# Fitting a nanobody to a bacterial DUF1249 protein

A tyrosine, offering a flat ring to lean against and a hydroxyl for hydrogen bonding, stood out on a strand of the target, a bacterial DUF1249 domain-containing protein. The binder was a nanobody (VHH), altered by a few substitutions at a time or by just one. Every structure and binding effect described here was computed, not measured.

Target sequence: MLERRWQYIAGGYPRRSFAGLMALYETNYARLQKLVPHLHTIRGPEAASSAGALDLYLEVLDRARYTTTLSLTYYFRHDGESVAEPDARIRIYHDARMAEVLGCRDHRTGVRAGGVAGSAGLMLARRWEVNLFLEKWLNYCLRQDYDFRPTPRLLPGAAELELLDGA

Starting nanobody: QVQLVESGGGLVQAGGSLRLSCAASGFTSEISRMWWYRQAPGKEREWVAAISWTHGRTWYADSVKGRFTISRDNAKNTVYLQMNSLKPEDTAVYYCNVRLRGYGSPGGNYWGQGTQVTVSA

Predicted starting complex, target first:
């Protein structure tokens, strides 16, 4: 029982420790900044493609003075319906330079984990596991060169601006 | 090469309806997305509605939710915007944007010339 509390370190910290969780939050922030460097300009949904991989979708759910909450997910078709998975709900704390997962959908069971019933009751171990999932997933996304470039803004005269971007 | 043709704009009284279309052609790549934007006089272009091309998930700006409906016809490379209960605040040039999958330079995003929508009080 006690031996399970002290596992091999990932990223230099004991697994499921408070210090390890804070390190995951910092890493996830840094990786999100690399993946979506223009997050502050996003006003609607965004999508990114990668060769041979599913399209990745981002939506800003809420912007507050010190935080931004977003979703990051794939979409799958099930019986004519579009289903988001993992539908990760992520809160960014700008001043702290941290990002945490509020919750995501478990693609193996289809049951939403971690966030829907309220974040205040989350156990440290559960928070650690969902944020480790995000850390690994963001690393995969960066390796796939997903490009979340925003749709270019156009100045008056849309046809002329097409030449600047596409010509 | 890549061409986008918006149509369906016009002058309409408040409370009225219009249906916009945007057809894309001139490419061999697959469409990644085709979405609607608008630009009112003296304002920045803003996103209006989005649809995921392959899966049909829709998103709407808060100002148009419940009044506008985006749809697509994948076989025709066409996206539509049904605009109901129009308000004078909806007056703008409406643009579609297409993003093609992956691999073209530069950028892979293309705009149409826009279609004017004018809603009189």
């Amino acid at each position: 029982m006690l031996e399970r509390r002290w596992q091999y370190i990932a990223g230099g910290y004991p697994r499921r420790s408070f210090a390890g969780l804070m390190a995951l939050y910092e890493t996830n922030y840094a990786r999100l900044q690399k993946l979506v460097p223009h997050l502050h300009t996003i006003r609607g949904p965004e999508a990114a493609s990668s060769a041979g991989a599913l399209d990745l979708y981002l939506e800003v759910l809420d912007r507050a003075r010190y935080t931004t909450t977003l979703s990051l997910t794939y979409y799958f078709r099930h019986d004519g319906e579009s289903v988001a998975e993992p539908d990760a709900r992520i809160r960014i704390y700008h001043d702290a330079r941290m990002a945490e997962v509020l919750g995501c959908r478990d693609h193996r069971t289809g049951v939403r984990a971690g966030g829907v019933a309220g974040s205040a009751g989350l156990m440290l171990a559960r928070r650690w596991e969902v944020n480790l999932f995000l850390e690994k997933w963001l690393n995969y996304c960066l390796r796939q060169d997903y490009d979340f470039r925003p749709t270019p803004r156009l100045l008056p005269g849309a046809a002329e601006l097409e030449l600047l971007d596409g010509a | 090469q890549v061409q986008l043709v918006e149509s369906g704009g016009g002058l309409v009284q408040a409370g009225g309806s219009l249906r916009l279309s945007c057809a894309a052609s001139g490419f061999t790549s697959e469409i990644s997305r085709m979405w609607w934007y608008r630009q009112a006089p003296g304002k920045e272009r803003e996103w209006v509605a989005a649809i995921s091309w392959t899966h049909g998930r829709t998103w709407y700006a808060d100002s148009v939710k419940g009044r506008f409906t985006i749809s697509r016809d994948n076989a025709k490379n066409t996206v539509y915007l049904q605009m109901n209960s129009l308000k004078p605040e909806d007056t703008a040039v409406y643009y579609c944007n297409v993003r093609l999958r992956g691999y073209g330079s530069p950028g892979g995003n293309y705009w149409g010339q826009g279609t004017q929508v004018t809603v009189s009080a």

Residues are numbered sequentially along each chain, without an antibody numbering scheme. Each mutant was built from the best design so far, the current lead, and compared with it.

## CDR2 and the target's aromatic residues

The model said that S52V, in CDR2, strengthened the interface with the target. The starting nanobody had no reliable pose, whereas the mutant settled with Val52 against target Tyr57 and Tyr75. A small, branched hydrocarbon probably suited these rings better than serine's polar hydroxyl. This mutant became the current lead.

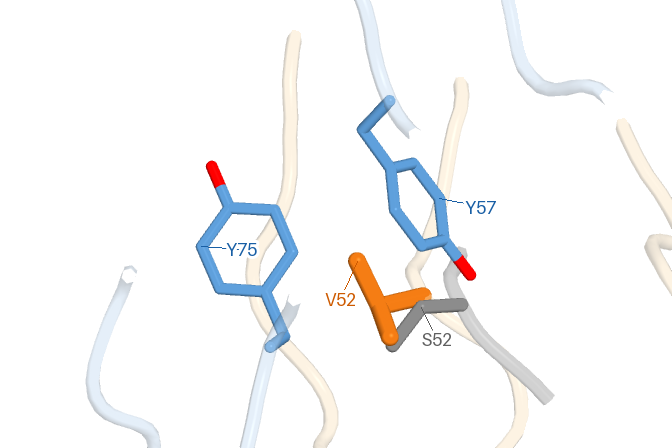
S52V beside target Tyr57 and Tyr75, with the old side chain in gray, the new one in orange and target residues in blue. The close-ups each come from a single predicted structure, whose polar contacts are dashed; the text goes by what most predictions agree on, which may be fewer bonds.

The model suggested that R57S in CDR2, together with N97Q in CDR3, left affinity much lower than before. Binder Arg57 had rested on target Tyr75 and hydrogen-bonded to it, while Asn97 had only grazed target Thr151. The mutant could not be placed with confidence. Losing the long arginine side chain was a plausible cause, although the substitutions were not tested separately.

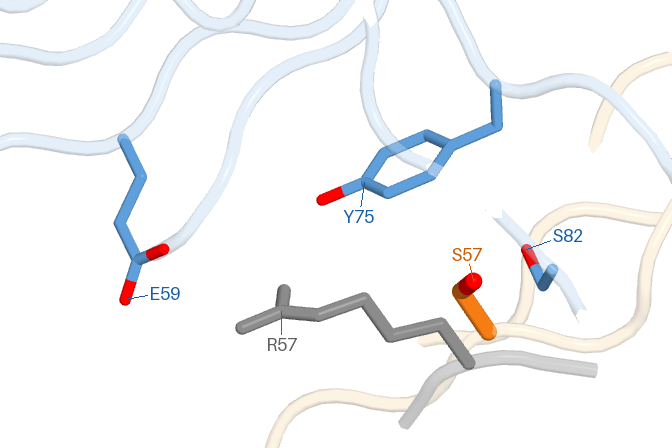
R57S laid onto the earlier design's pose, with target Glu59, Tyr75 and Ser82.

Following H55G in CDR2 and R99Y in CDR3, predicted binding was greatly enhanced. His55 had lain against target Tyr75, Phe76 and Arg77, hydrogen-bonding to the Tyr75 backbone. In the shifted pose, Gly55 used its own backbone to bond with target Ser82. Arg99 had bonded to the backbone of target Ala47 and Asp147, whereas Tyr99 leaned on target Ser49.

Elsewhere, binder Ser32 gained a hydrogen bond to target Ser49, binder Arg33 traded its salt bridge with target Glu46 for a bond to the Ala47 backbone, and binder Arg57 lost its bond to Tyr75. Glycine may have let CDR2 sit closer to the strand, but neither substitution could be credited alone. Both were carried forward.

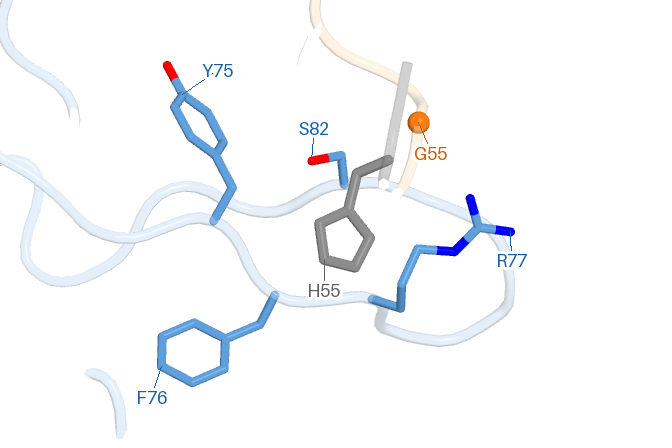
H55G with target Tyr75, Phe76, Arg77 and Ser82.

## CDR3 and the strands beside the target's Ser49

Following G104D, in CDR3, the complex was predicted to be far less stable. Gly104 had made no steady contact with the target, yet the mutant had no dependable pose. The contacts did not explain this result, and the lead kept its glycine.

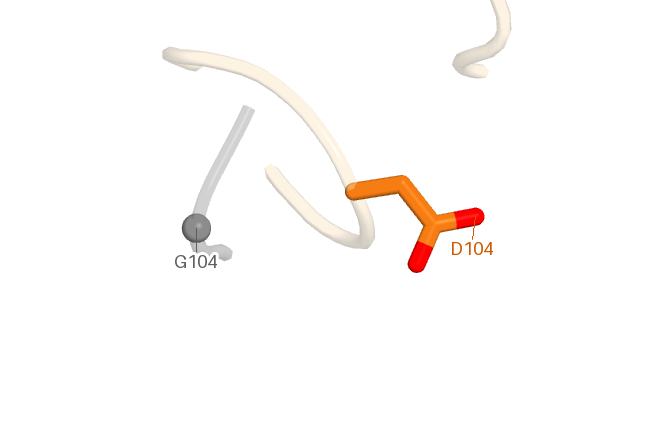
G104D laid onto the earlier design's pose, with no target residue near enough to be drawn.

For R33M in CDR1, T54I in CDR2 and S105G in CDR3, the computed verdict was stabilizing for binding. Arg33 had touched target Ala47 and bonded to its backbone; Met33 spread across target Pro45, Ala47 and Tyr57. Thr54 had made a backbone hydrogen bond to target Arg77; Ile54 nestled against target Tyr75, Phe76 and Arg77, and its backbone bonded to Ser82. Position 105 went from no steady contact to brushing target Ser50 and Ala51.

The pose shifted, with binder Ser32 switching its hydrogen bond from target Ser49 to Tyr57. Binder Trp35 exchanged packing for a bond to the target's Pro45 backbone, and binder Ala50 came to rest on that proline. Covering nonpolar surface with nonpolar side chains was a likely source of the gain, though no substitution was isolated. This mutant became the current lead.

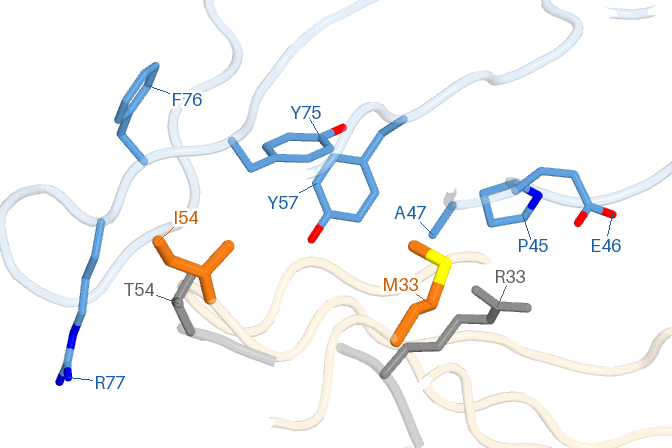
T54I and R33M with target Pro45, Glu46, Ala47, Tyr57, Tyr75, Phe76 and Arg77.

The model said that G55E, P106R and N109Y sharply weakened the interface. In CDR3, Arg106 formed a salt bridge with target Asp147, where proline had only skimmed Ser49. Tyr109, at a previously idle position, bonded to target Arg153 and the Ala47 backbone. In CDR2, however, Glu55 pressed against target Tyr75 and Ser82 without glycine's backbone bond, and binder Ile54 lost its hold on Tyr75, Phe76 and Ser82. The new CDR3 contacts apparently could not make up for a displaced CDR2.

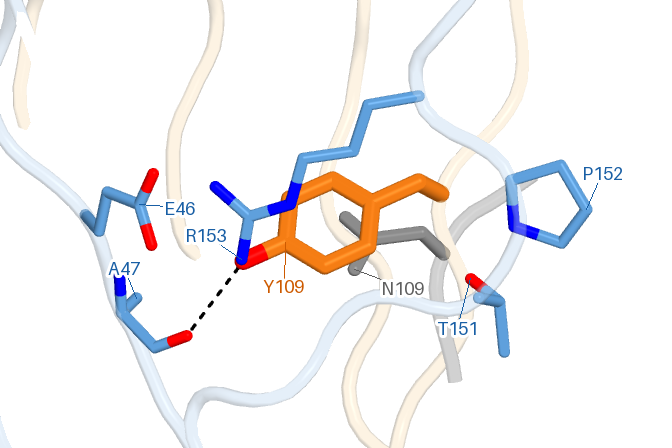
N109Y with target Glu46, Ala47, Thr151, Pro152 and Arg153.

The model suggested that I54M, Y99D and G104S left affinity far lower. No credible pose remained. In the lead, Ile54 had covered target Tyr75 through Arg77, Gly104 had grazed target Ala51, and Tyr99 had lain along target Ala47, Ala48 and Ser49, bonding to the Ser49 backbone. A short, charged aspartate seemed a poor stand-in for that ring, but the other substitutions may have contributed.

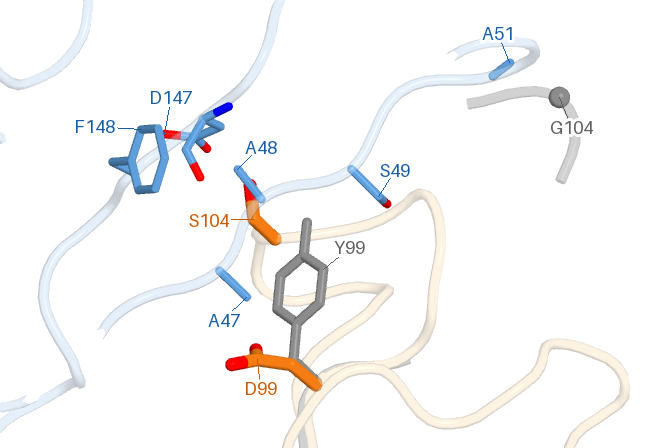
Y99D and G104S laid onto the earlier design's pose, with target Ala47, Ala48, Ser49, Ala51, Asp147 and Phe148.

Following G55T, Y99F and Y110H, predicted binding was greatly reduced. Phe99 kept tyrosine's packing and also reached target Asp55 and Tyr57, but lacked the bond to Ser49. CDR3 position 110 made no steady contact in either form. Thr55 lost glycine's bond to target Ser82, and in the shifted pose binder Val52 left target Tyr57, although binder Glu30 gained a salt bridge with target Arg77. As with glutamate, a side chain at position 55 may have unsettled CDR2.

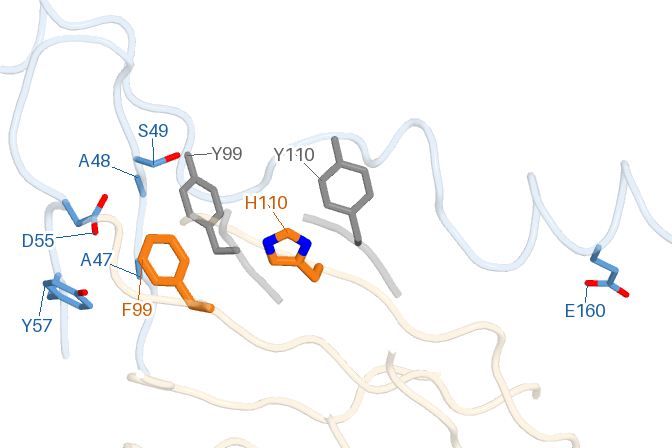
Y99F and Y110H with target Ala47, Ala48, Ser49, Asp55, Tyr57 and Glu160.

Following V52P and Y99F, the modelled complex was much less stable. Phe99 still lay along target Ala47 through Ser49, without the hydrogen bond. Pro52 retained valine's contact with target Tyr57 but not with Tyr75. Binder Tyr103 picked up target Ser50 and Ala51, while binder Gly56 and Arg57 lost their backbone bonds to Ser82 and Ser32 lost its bond to target Tyr57. Proline restricts the backbone and may have distorted CDR2.

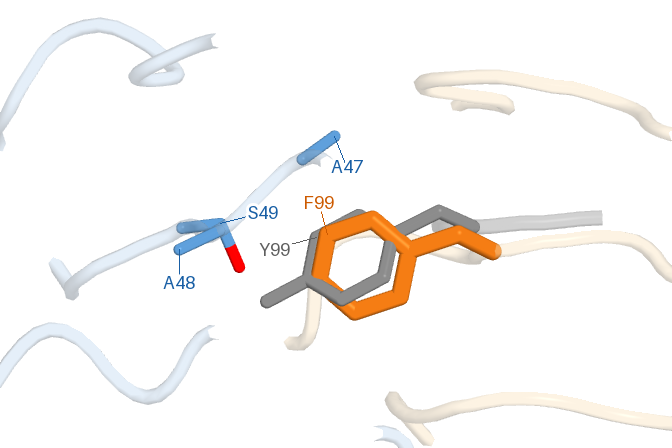
Y99F with target Ala47, Ala48 and Ser49.

## Polar contacts at the target's Asp55 and Ser82

The combination of S32V, A50Q and G107A was predicted to be strongly destabilizing for binding. It yielded no trustworthy pose, and each substitution had a possible cost. Valine could not reproduce the hydrogen bonds from Ser32, in CDR1, to target Asp55 and Tyr57. Glutamine added bulk where Ala50, in CDR2, had fitted against target Pro45. Alanine added a methyl group where the Gly107 backbone, in CDR3, had bonded to target Ser49.

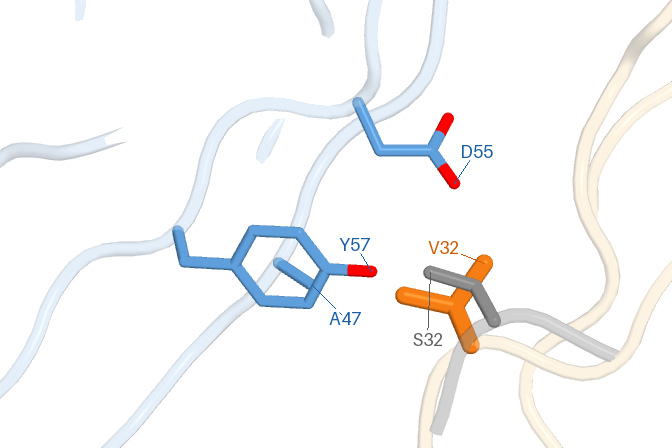
S32V with target Ala47, Asp55 and Tyr57.

The model said that R57S, Y99F and Y110F severely weakened the interface. Binder Arg57 had formed a salt bridge with target Glu59, packed against and bonded to Tyr75, and reached Ser82 through its backbone. Serine kept none of this, and binder Gly55 and Gly56 also let go of Ser82. Phe99 again packed without tyrosine's hydrogen bond, and position 110 stayed out of contact. Both mutants containing R57S had fared poorly, which pointed to a role for the arginine without isolating it.

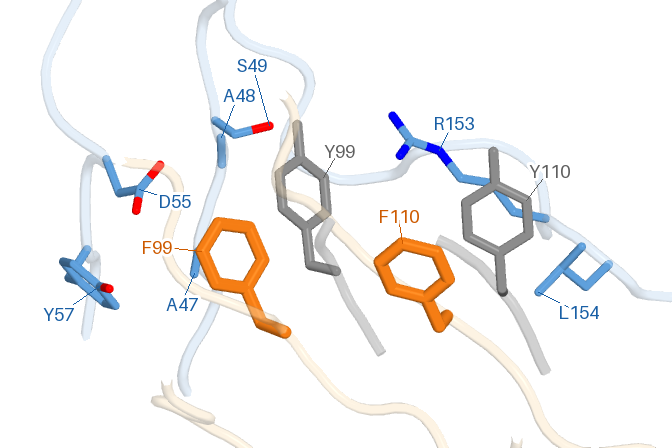
Y99F and Y110F with target Ala47, Ala48, Ser49, Asp55, Tyr57, Arg153 and Leu154.

The model suggested that I54W, R101N and P106E left affinity well below that of the lead. Despite its size, Trp54 kept only target Arg77 and the backbone bond to Ser82, losing Tyr75 and Phe76. Arg101, in CDR3, had made a salt bridge with target Asp55 and bonded to the Ala53 backbone; the shorter, neutral asparagine scarcely reached Asp55. Glu106 lost proline's faint contact with target Ser49. Poorer CDR2 packing and the missing charge pair were both plausible causes.

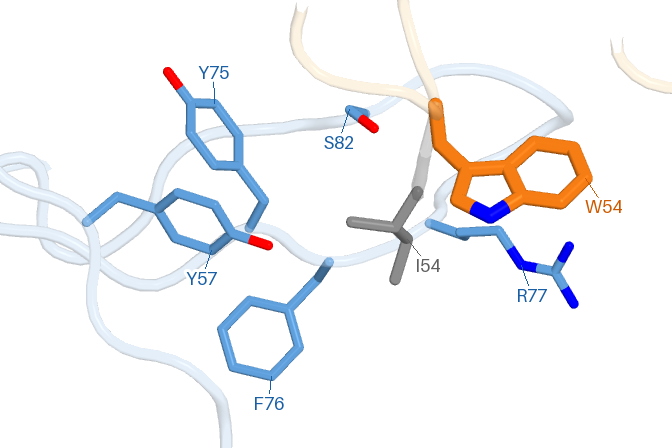
I54W with target Tyr57, Tyr75, Phe76, Arg77 and Ser82.

## The loop tips and their neighbors

Following G104D, now made in the current lead, predicted binding was essentially unaltered. Aspartate brushed target Ala51 just as glycine had. The same substitution had been very costly in an earlier lead, so its effect seemed to depend on the rest of the design. It was not carried forward.

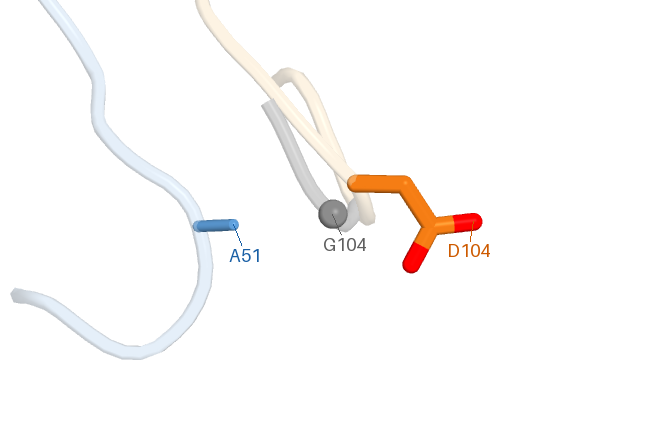
G104D beside target Ala51.

Following P106S, the complex was expected to be about equally stable. Proline had hardly touched target Ser49, and serine made no steady contact, suggesting that little depended on this side chain. The lead kept its proline.

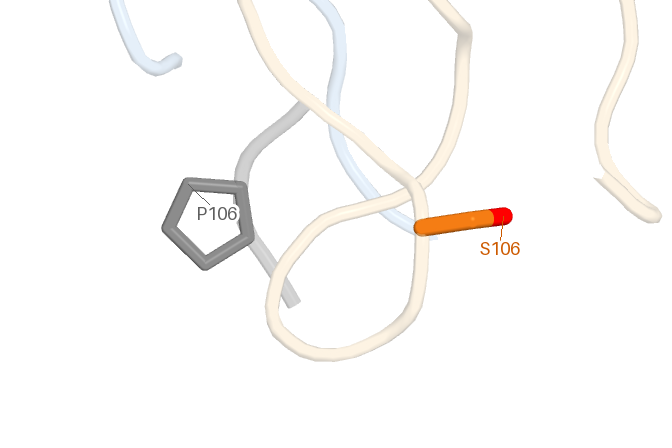
P106S with the old binder laid onto the new pose and no target residue near enough to be drawn.

The computed verdict on G56R, in CDR2, was roughly neutral for binding. Arg56 preserved the backbone bond to target Ser82, lay against Gly80 and added a salt bridge with Glu81, while neighboring binder Gly55 lost its bond to Ser82. Gain and loss may have cancelled, and an exposed salt bridge often adds little because water competes for both charges. The lead was unchanged.

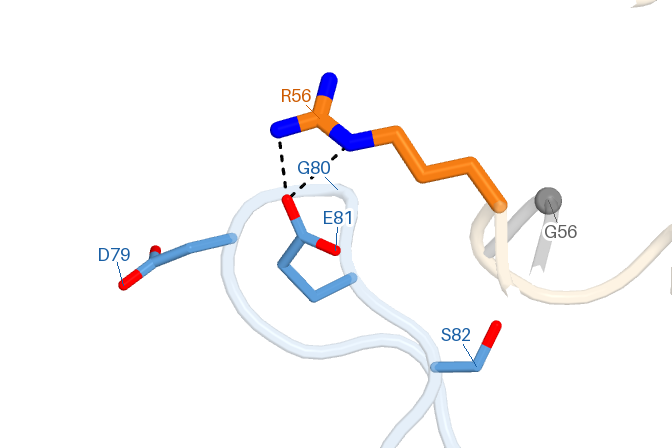
G56R with target Asp79, Gly80, Glu81 and Ser82.

The model said that S32D, I54L and R101K greatly weakened the interface. Asp32 still bonded to target Tyr57, but placed a negative charge near target Asp55, which serine had hydrogen-bonded. Lys101, although positive, made only glancing contact with Asp55 in place of arginine's salt bridge. Leu54 held target Arg77 and Ser82 but lost Tyr75 and Phe76, and binder Gly55 and Gly56 came away from Ser82. Charge repulsion and altered side-chain shape may both have mattered.

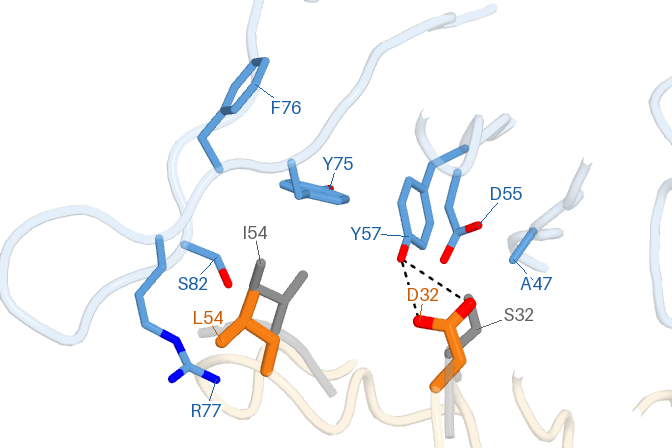
I54L and S32D with target Ala47, Asp55, Tyr57, Tyr75, Phe76, Arg77 and Ser82.

The model suggested that V52I and Y99F left affinity about where it was. Ile52 touched target Tyr75 and Ser82, where valine had spanned Tyr57 and Tyr75. Phe99 lost the bond to target Ser49 but extended its packing to Asp55 and Tyr57. As the pose shifted, binder Ile54 exchanged target Tyr75 and Phe76 for Gly80 and Glu81, and binder Ser32 lost its bond to Asp55. The Tyr99 hydroxyl thus appeared dispensable here, hinting that earlier losses with Y99F owed more to the accompanying substitutions. The lead again stayed in place.

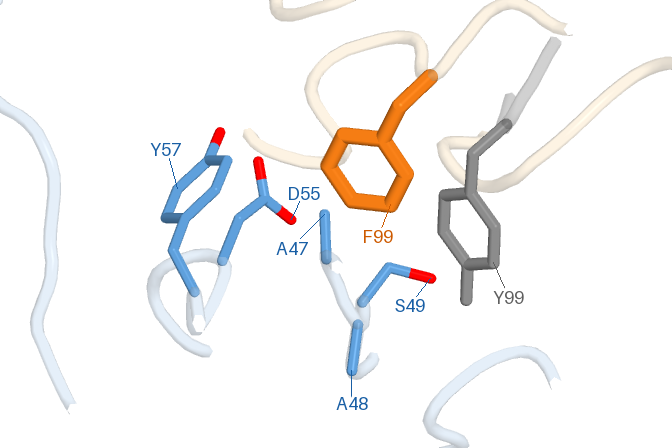
Y99F with target Ala47, Ala48, Ser49, Asp55 and Tyr57.

## The whole interface

The best design overall carried R33M, S52V, T54I, H55G, R99Y and S105G. It had a confidently modelled interface and was predicted to bind far better than the starting nanobody.

Final nanobody: QVQLVESGGGLVQAGGSLRLSCAASGFTSEISMMWWYRQAPGKEREWVAAIVWIGGRTWYADSVKGRFTISRDNAKNTVYLQMNSLKPEDTAVYYCNVYLRGYGGPGGNYWGQGTQVTVSA

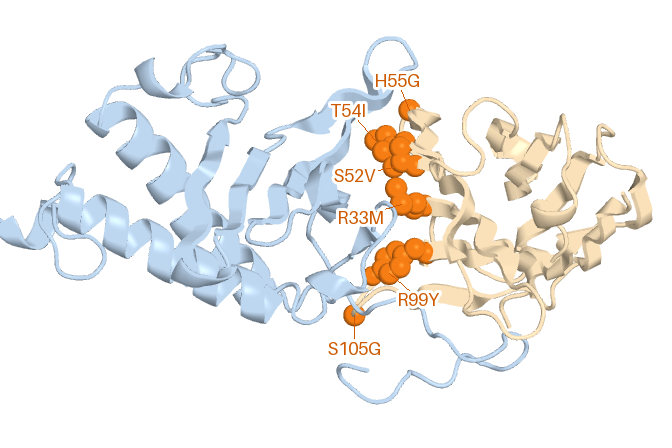
The final complex, with the target in pale blue, the binder in pale orange and side chains that differ from the start as orange spheres.

The predictions favored nonpolar cover for the target's Pro45, Ala47, Tyr57 and Tyr75. Binder Val52 had the most direct support, having been tested alone. Met33 and Ile54 extended that cover, while Ala50, Trp59 and framework Trp47 gathered around target Pro45. Position 99 appeared to need an aromatic ring along target Ala47 through Ser49, with tyrosine or, alongside Ile52, phenylalanine serving.

Around this packing, the predictions favored binder Arg57 opposite target Glu59 and Tyr75, Arg101 opposite target Asp55, and a small, neutral hydrogen-bonding residue such as serine at binder position 32. Backbone bonds completed the fit, from binder residues 54 through 57 to target Ser82 and from Gly102 and Gly107 to target Ser49, with glycine preferred at position 55.

The predictions disfavored mutants with proline at binder position 52, replacements for Ile54 or Gly55, serine at 57, loss of Arg101, or aspartate at 32 or 99, though all of these were tested in combinations. Single substitutions at positions 56, 104 and 106 were tolerated in the final design without a predicted gain, and new salt bridges did not rescue mutants in which CDR2 had slipped from its place on the target.